The binder covered a largely nonpolar surface of a flavodoxin from Desulfarculaceae, formed by the exposed side of a helix and the loops beside it. It was a 67-residue minibinder whose first helix lay mainly against the target helix and whose second ran along the loops. All structures and outcomes were computed, and none was measured experimentally.

Target sequence: MPKVLIVYFSHGGNTRKMAEALAASIEQGGCEVSLKKVAEANLEDLRRADGVLLGAPCYFGSMANPMKTFIDESIPLFGKGELVGKAAGAFASTGGIGGGGELTILSMLHGLLIHGMVVQGLRKGGHFGPLAIGEPDQRVMDECAAYGAQFAELVNKLAV

Starting binder sequence: SRPLTEEEWAEYWAALRRFDRLIAEWAAALVRIEAGIDPEEAAEEAEELLEQLYDTLQHMNSVMDRE

Modelled complex:
Amino acid sequence: MPKVLIVYFSHGGNTRKMAEALAASIEQGGCEVSLKKVAEANLEDLRRADGVLLGAPCYFGSMANPMKTFIDESIPLFGKGELVGKAAGAFASTGGIGGGGELTILSMLHGLLIHGMVVQGLRKGGHFGPLAIGEPDQRVMDECAAYGAQFAELVNKLAV
Amino acid sequence: SRPLTEEEWAEYWAALRRFDRLIAEWAAALVRIEAGIDPEEAAEEAEELLEQLYDTLQHMNSVMDRE
Repeated sequence: MPKVLIVYFSHGGNTRKMAEALAASIEQGGCEVSLKKVAEANLEDLRRADGVLLGAPCYFGSMANPMKTFIDESIPLFGKGELVGKAAGAFASTGGIGGGGELTILSMLHGLLIHGMVVQGLRKGGHFGPLAIGEPDQRVMDECAAYGAQFAELVNKLAV
Repeated sequence: SRPLTEEEWAEYWAALRRFDRLIAEWAAALVRIEAGIDPEEAAEEAEELLEQLYDTLQHMNSVMDRE
């Protein structure tokens, strides 16, 4: 059974709600999910995973600092290409329209792309991953479920 | 499965650099839309750039899939 790691930072609970919806949908897609707060995740979690999702709120136009720290601390996996070819994605929450939500998603994806991971763009909903503006409403929760199903399909394809 | 060759990595890094340039252009178009500076033209440009972003991701994925 392919393994998916979801690492998230959430202060107000909005990003956590998204992470929980993604986890449920990915499990229904036939993947084993490890859902971890960023403070609890480590490099071995990344090594074991066949797919990785990162979630963070947008603070001051970018990802919250604990997620950036986690990405920076992943550098030991870069030298031997330990994440190359694994599925990757990202999701975010922000306080308002124009709060940098899509750029926050892209900045997390950029770190994963540097590792040589595989990112699938979405043409429907959030272009590069699920994005909540404020508390996730039903539309956003449905988007998380749909994204999770598609991510599980990608993981199952790549983890052959 | 197999490690990428130096040539495959060079192709991947070139695609990632192109992805970065496209992000900057796309962000600039979004700013023009928000500012009301030729917003219909800026919206068309943003959509075109988004398609190029998707194509570049697909290119990077194909290097990793080694089709």

Each mutant was made from the best design so far and compared with it.

The first mutant carried E67R in the binder's terminal loop, where the glutamate had made no stable target contact. With E67R in place, predicted binding rose sharply, and the swap was carried forward. R67 lay against target V84, while a few contacts disappeared elsewhere, including a hydrogen bond from binder Y54 to the backbone of target L122. The long hydrocarbon stem of arginine probably covered the valine better than glutamate could.

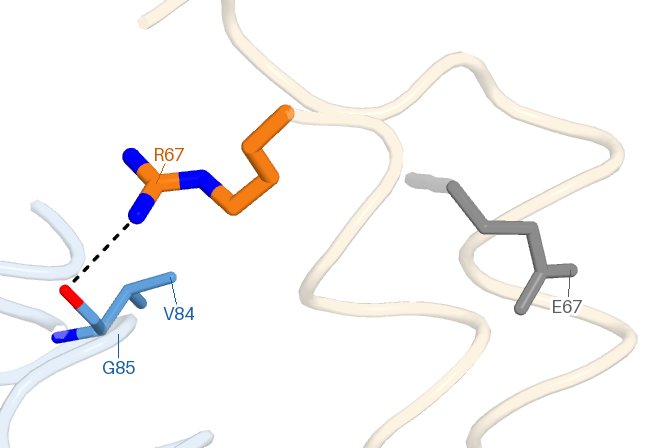
E67R near target V84 and G85, with the old binder laid onto the new pose; the old side chain is gray, the new one orange and target residues blue. Here and below, any dashes link polar atoms that lie close in one sampled model; only those that persist from model to model count as bonds in the text.

L16E and W26R were combined in the first helix, where L16 had touched target L113 and I114, and W26 had covered target E102, L103 and L106. Following these swaps, modelled binding was greatly reduced. No reliable bound arrangement emerged. Placing charges against nonpolar side chains was probably costly, although the two effects could not be separated.

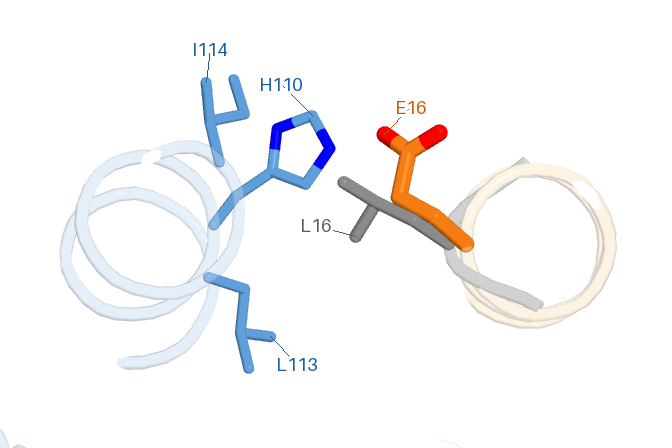
L16E laid onto the earlier pose, with target H110, L113 and I114.

The next mutant paired I23V, at a contact with target L106, with L50P, at a second-helix contact with target F128. The prediction was that, should both swaps be made, recognition of the target would continue essentially unaltered, and neither was kept. Both new residues retained those partners, while binder W26 reached target F128 and binder L30 reached target L103. Valine preserved the branched, nonpolar character of isoleucine, but the contacts did not explain the tolerance of proline, which usually disturbs helices.

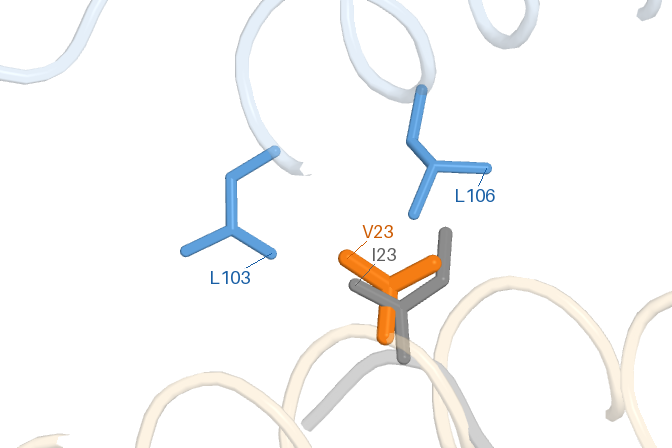
I23V beside target L103 and L106.

W9G and R67V altered residues near opposite ends of the binder chain, both of which had rested on target V84. Our calculations indicated that the pair strongly disfavored complex formation. The mutant could not be placed on the target with confidence. Removing the indole and shortening residue 67 may have uncovered V84, and glycine may also have destabilized the first helix.

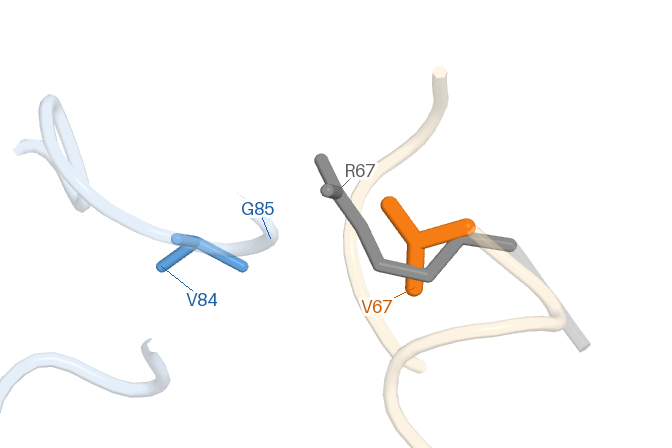
R67V laid onto the earlier pose, with target V84 and G85.

L57Y replaced a second-helix leucine that had sat among target L113, V119 and F128. Judged against the best design so far, this mutant's predicted hold on the target was far looser. Its bound position was uncertain. A site that fitted leucine probably had too little room for a rigid ring and its hydroxyl group.

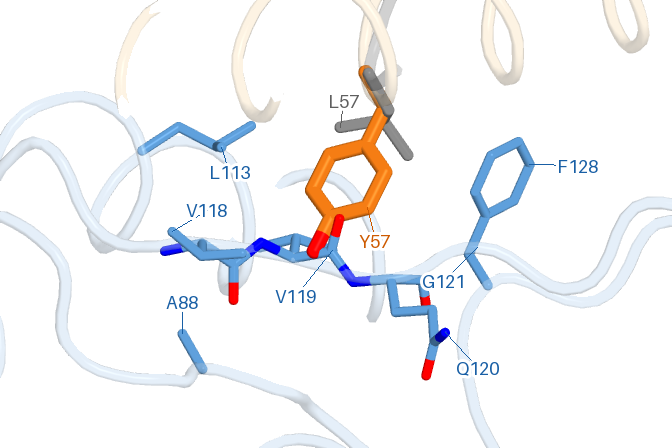
L57Y laid onto the earlier pose, among target residues including L113, V119 and F128.

Y54Q, one turn earlier, exchanged a ring that had lain along target G121, L122 and R123 for a flexible amide. According to the structural model, Y54Q greatly decreased binding. No dependable complex was obtained. Glutamine may have brought polar atoms against this loop without finding partners to replace the water they shed.

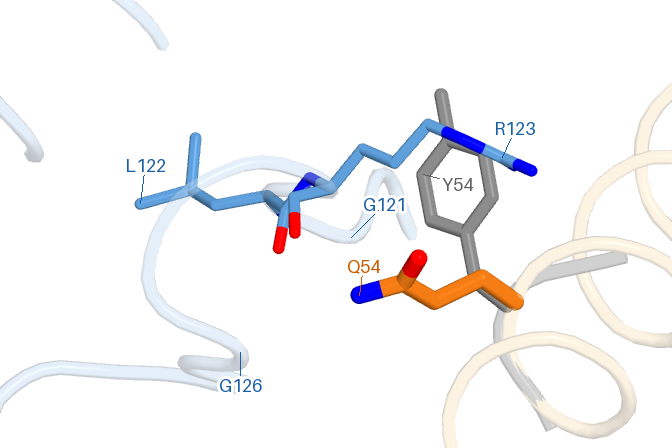
Y54Q laid onto the earlier pose, with target G121, L122, R123 and G126.

Y12Q changed a first-helix tyrosine that had hydrogen-bonded to the backbone of target L113 and lain over target G116. With Y12Q in place, computed binding fell steeply. The model gave no trustworthy placement. Glutamine can also donate a hydrogen bond, but it probably lacked the reach and flat face that let tyrosine meet the backbone while covering a glycine.

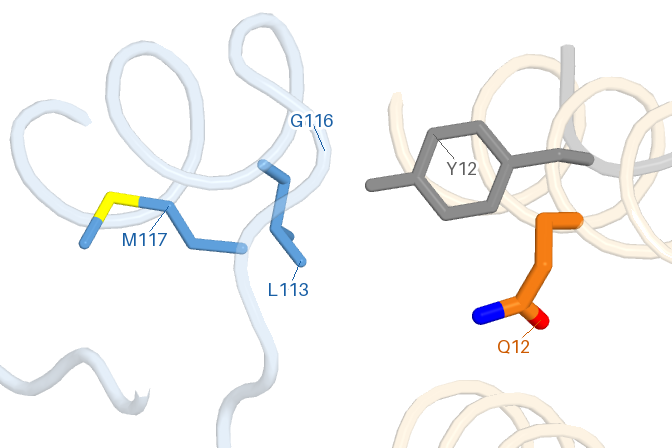
Y12Q with target L113, G116 and M117.

W9F put a smaller aromatic ring where the binder's tryptophan had met target V84. Following W9F, predicted binding was much reduced. F9 made no lasting target contact, although binder Y54 gained a hydrogen bond to the backbone of target H127 and touched target F128. Aromatic character alone seemed insufficient, with the larger indole apparently needed to span the gap to V84.

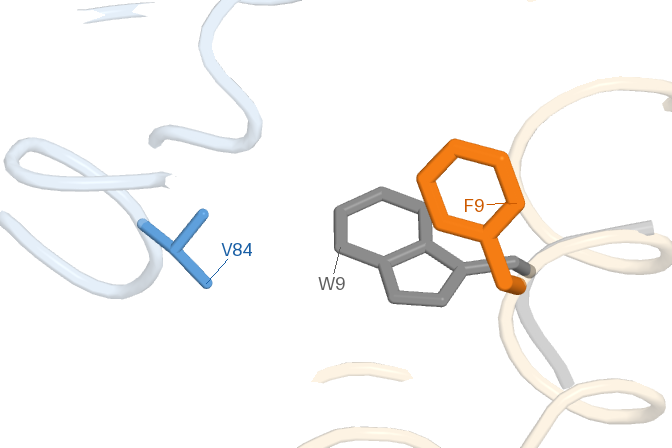
W9F beside target V84.

L16Q introduced an uncharged polar side chain where the binder's leucine had contacted target L113 and I114. Should this swap be made, recognition of the target was expected to deteriorate severely. No convincing bound structure was found. The result suggested that this hydrophobic patch needed a nonpolar partner, and that polarity could be disruptive even without a charge.

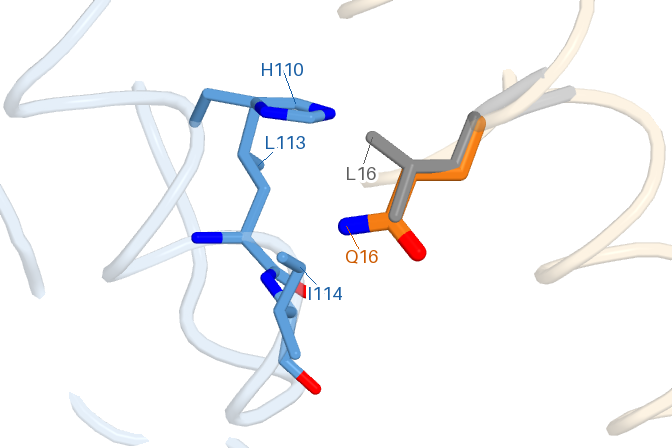
L16Q laid onto the earlier pose, with target H110, L113 and I114.

R67Y replaced the binder's terminal arginine, which had leaned on target V84. Our calculations indicated that R67Y disfavored complex formation. Y67 touched target V84 and G85, but binder M64 lost its contacts with target V84 and G116. The ring may have displaced its neighbor, or the positive charge of arginine may have contributed something that the contacts did not show.

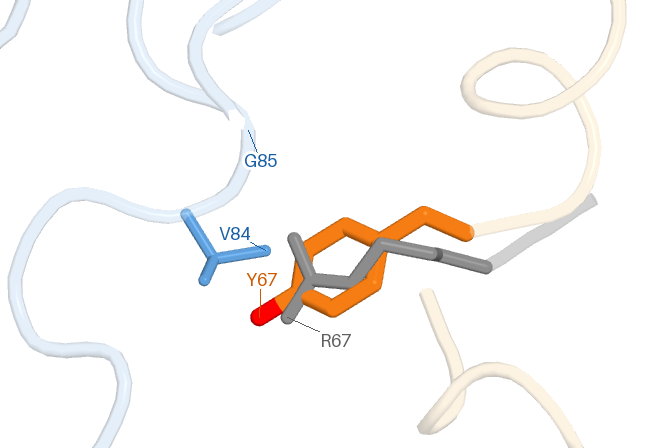
R67Y beside target V84 and G85.

Y54E placed a carboxylate where the binder's tyrosine had covered target G121, L122 and R123. Relative to the best design so far, the mutant's modelled hold was much looser. It adopted no well-defined position, despite the possibility of pairing with R123. As with glutamine, the cost of stripping water from a polar group may have gone unrepaid.

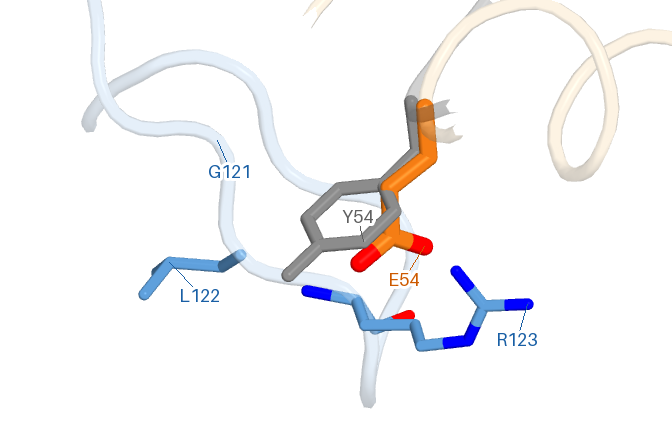
Y54E laid onto the earlier pose, with target G121, L122 and R123.

W26Y reduced the size of the first-helix ring that had spanned target E102, L103 and L106. According to the structural model, W26Y increased binding, and it joined E67R in the best design so far. Y26 kept the same partners, while binder M64 lost contact with target V84 and G116. The contacts did not account for the gain, although a smaller ring with a hydroxyl may have suited a site bordered by both leucines and a glutamate.

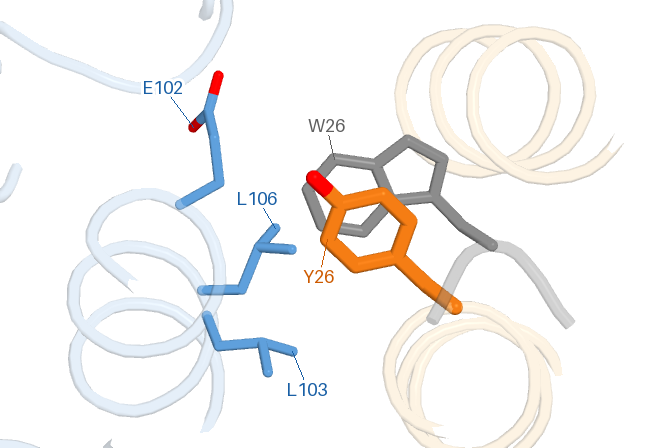
W26Y with target E102, L103 and L106.

L53F enlarged a second-helix residue that had touched target F128. With L53F in place, predicted binding stayed about level, and leucine was retained. F53 reached target L106 as well as F128, and binder M64 recovered its lost contacts. However, binder Y26 exchanged target L103 and L106 for F128, which binder L57 no longer touched. The added bulk appeared mostly to redistribute the packing.

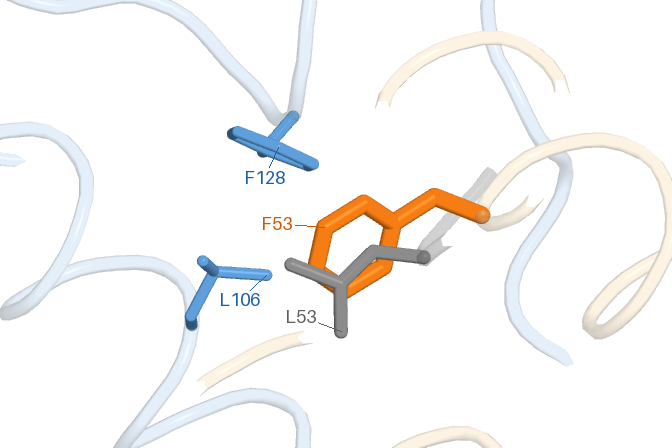
L53F with target L106 and F128.

I23N substituted an amide for the binder isoleucine that had rested against target L106. Following I23N, computed binding was reduced. N23 still touched L106, and target H127 gained a hydrogen bond with binder E51 and a contact with binder Y54. Since valine had been tolerated in an earlier pair, the polarity of asparagine or its poor fit to a helix was a likelier cause than its size.

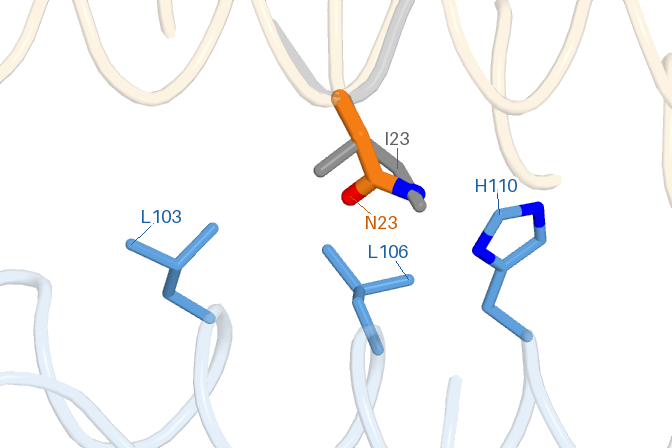
I23N with target L103, L106 and H110.

Y54G and D55E changed adjacent second-helix residues. Y54 now lay against target G121, R123 and F128, whereas D55 had no regular partner on the target. Were both swaps made, recognition was predicted to deteriorate sharply. G54 only grazed F128, E55 stayed clear of the target, and binder M64 regained target G116. Lost packing and the flexibility of glycine were plausible causes, though neither swap was tested alone.

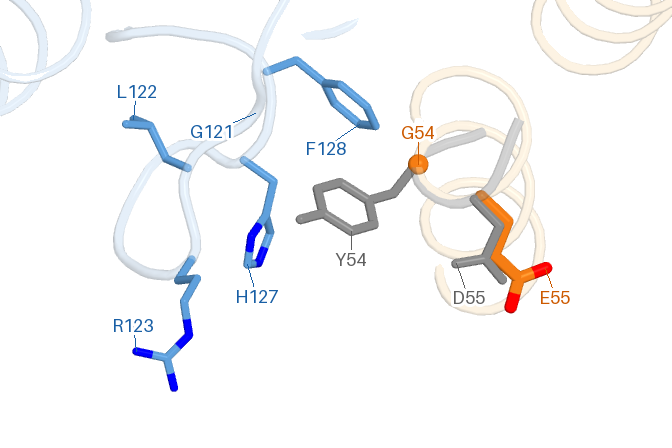
Y54G and D55E with target G121, L122, R123, H127 and F128.

V31R and Y54A combined a first-helix swap, at a position without stable target contact, with truncation of the same tyrosine over target G121, R123 and F128. Our calculations indicated that the pair favored complex formation, and both swaps were carried forward. A54 sat against F128, R31 remained unengaged, and binder F19 gained a contact with target H110. The ring was therefore dispensable in this setting. A small, nonpolar, helix-favoring residue may have let the binder settle closer, but a contribution from R31 could not be excluded.

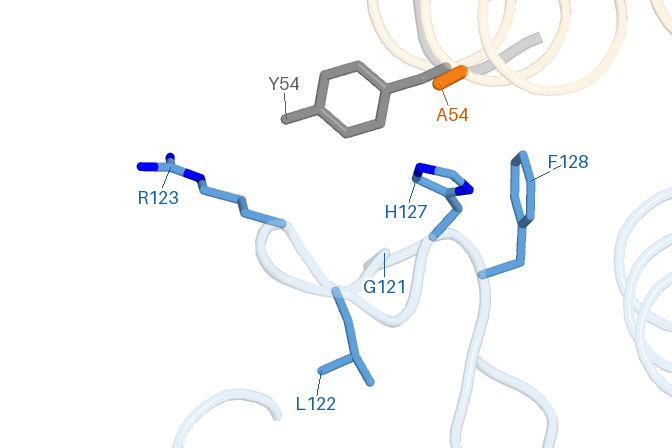
Y54A with target G121, L122, R123, H127 and F128.

D20L and N61S altered a polar residue in each binder helix. D20 had touched target H110, and N61 had hydrogen-bonded to the backbone of target V119. Judged against the best design so far, the mutant's computed hold was far looser. L20 still met H110, but S61 merely brushed target V118 and V119. Serine was probably too short to keep the hydrogen bond, and removing the carboxylate beside the histidine may also have mattered.

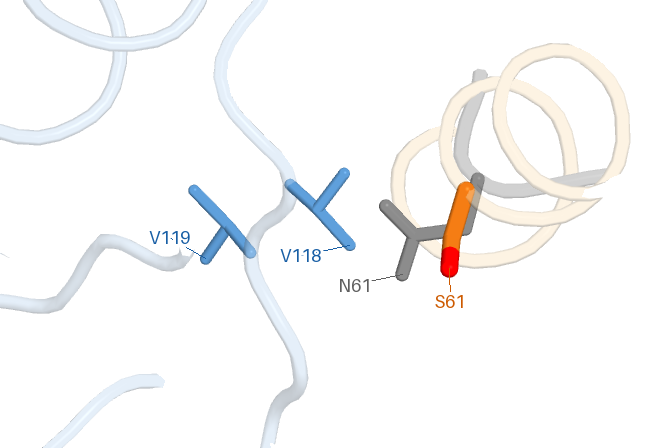
N61S beside target V118 and V119.

A27I added bulk to a first-helix alanine that had contacted target L103. According to the structural model, A27I decreased binding. I27 kept that contact and binder L50 reached target F128, but binder D20, I23 and Y26 lost target H110, L106 and E102, respectively. The branched side chain probably wedged the binder and target helices apart.

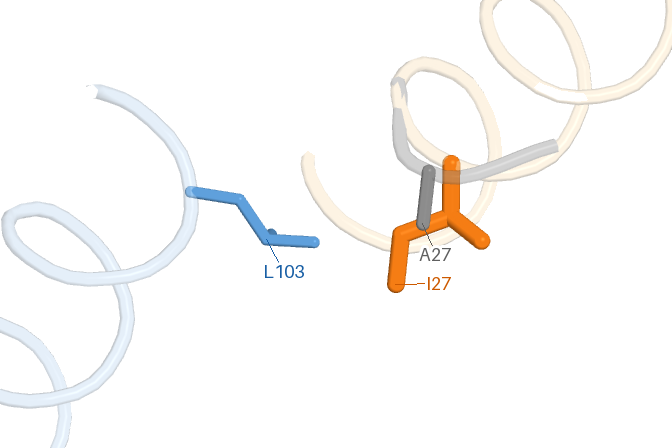
A27I beside target L103.

Y12V and L57M were made together. Binder Y12 had bonded to the backbone of target L113 and covered target G116, while binder L57 had fitted among target L113, V119 and F128. With both swaps in place, predicted binding fell greatly. No bound geometry could be assigned reliably. The valine side chain could not supply the hydrogen bond, and flexible methionine may have filled the leucine site less well, but their shares were unresolved.

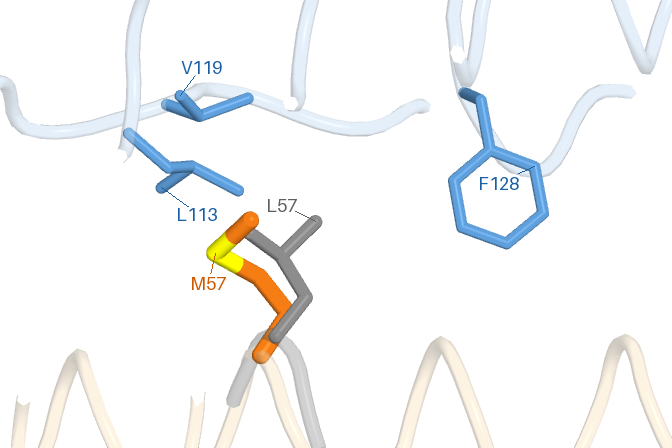
L57M laid onto the earlier pose, with target L113, V119 and F128.

The best design overall carried W26Y, V31R, Y54A and E67R. Its interface was modelled with confidence, and its predicted binding was far better than that of the starting design.

Final binder sequence: SRPLTEEEWAEYWAALRRFDRLIAEYAAALRRIEAGIDPEEAAEEAEELLEQLADTLQHMNSVMDRR

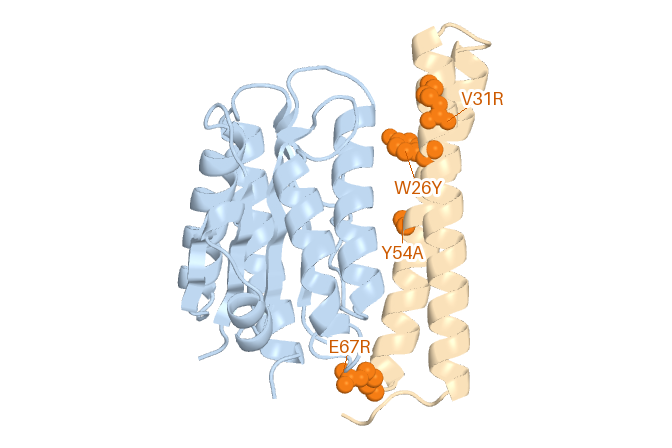
The final complex, with the target pale blue, the binder pale orange and the side chains that differ from the start as orange spheres.

Taken together, the predictions favored closely fitted nonpolar side chains around target L113, supported by hydrogen bonds to the target backbone. Single swaps gave the clearest support for binder L16 against target L113 and I114, binder L57 among target L113, V119 and F128, and binder Y12 reaching the L113 backbone. Target V84 was best served by long side chains, binder W9 and R67. Near target L103 and L106, the preferred binder residues were a branched nonpolar one at position 23, tyrosine at 26 and a small alanine at 27. Support for binder D20 and N61, and for A54 with R31, came only from paired swaps.

The predictions disfavored polar replacements at binder positions 16 and 23, glutamine at 12, glutamine or glutamate at 54, a smaller ring at 9, and added bulk at 27 or 57. Both mutants that put glycine into a helix also fared poorly, although each carried another swap. Larger side chains were not generally preferred, and the favored residues appeared to be those that just filled the available space without disturbing their neighbors.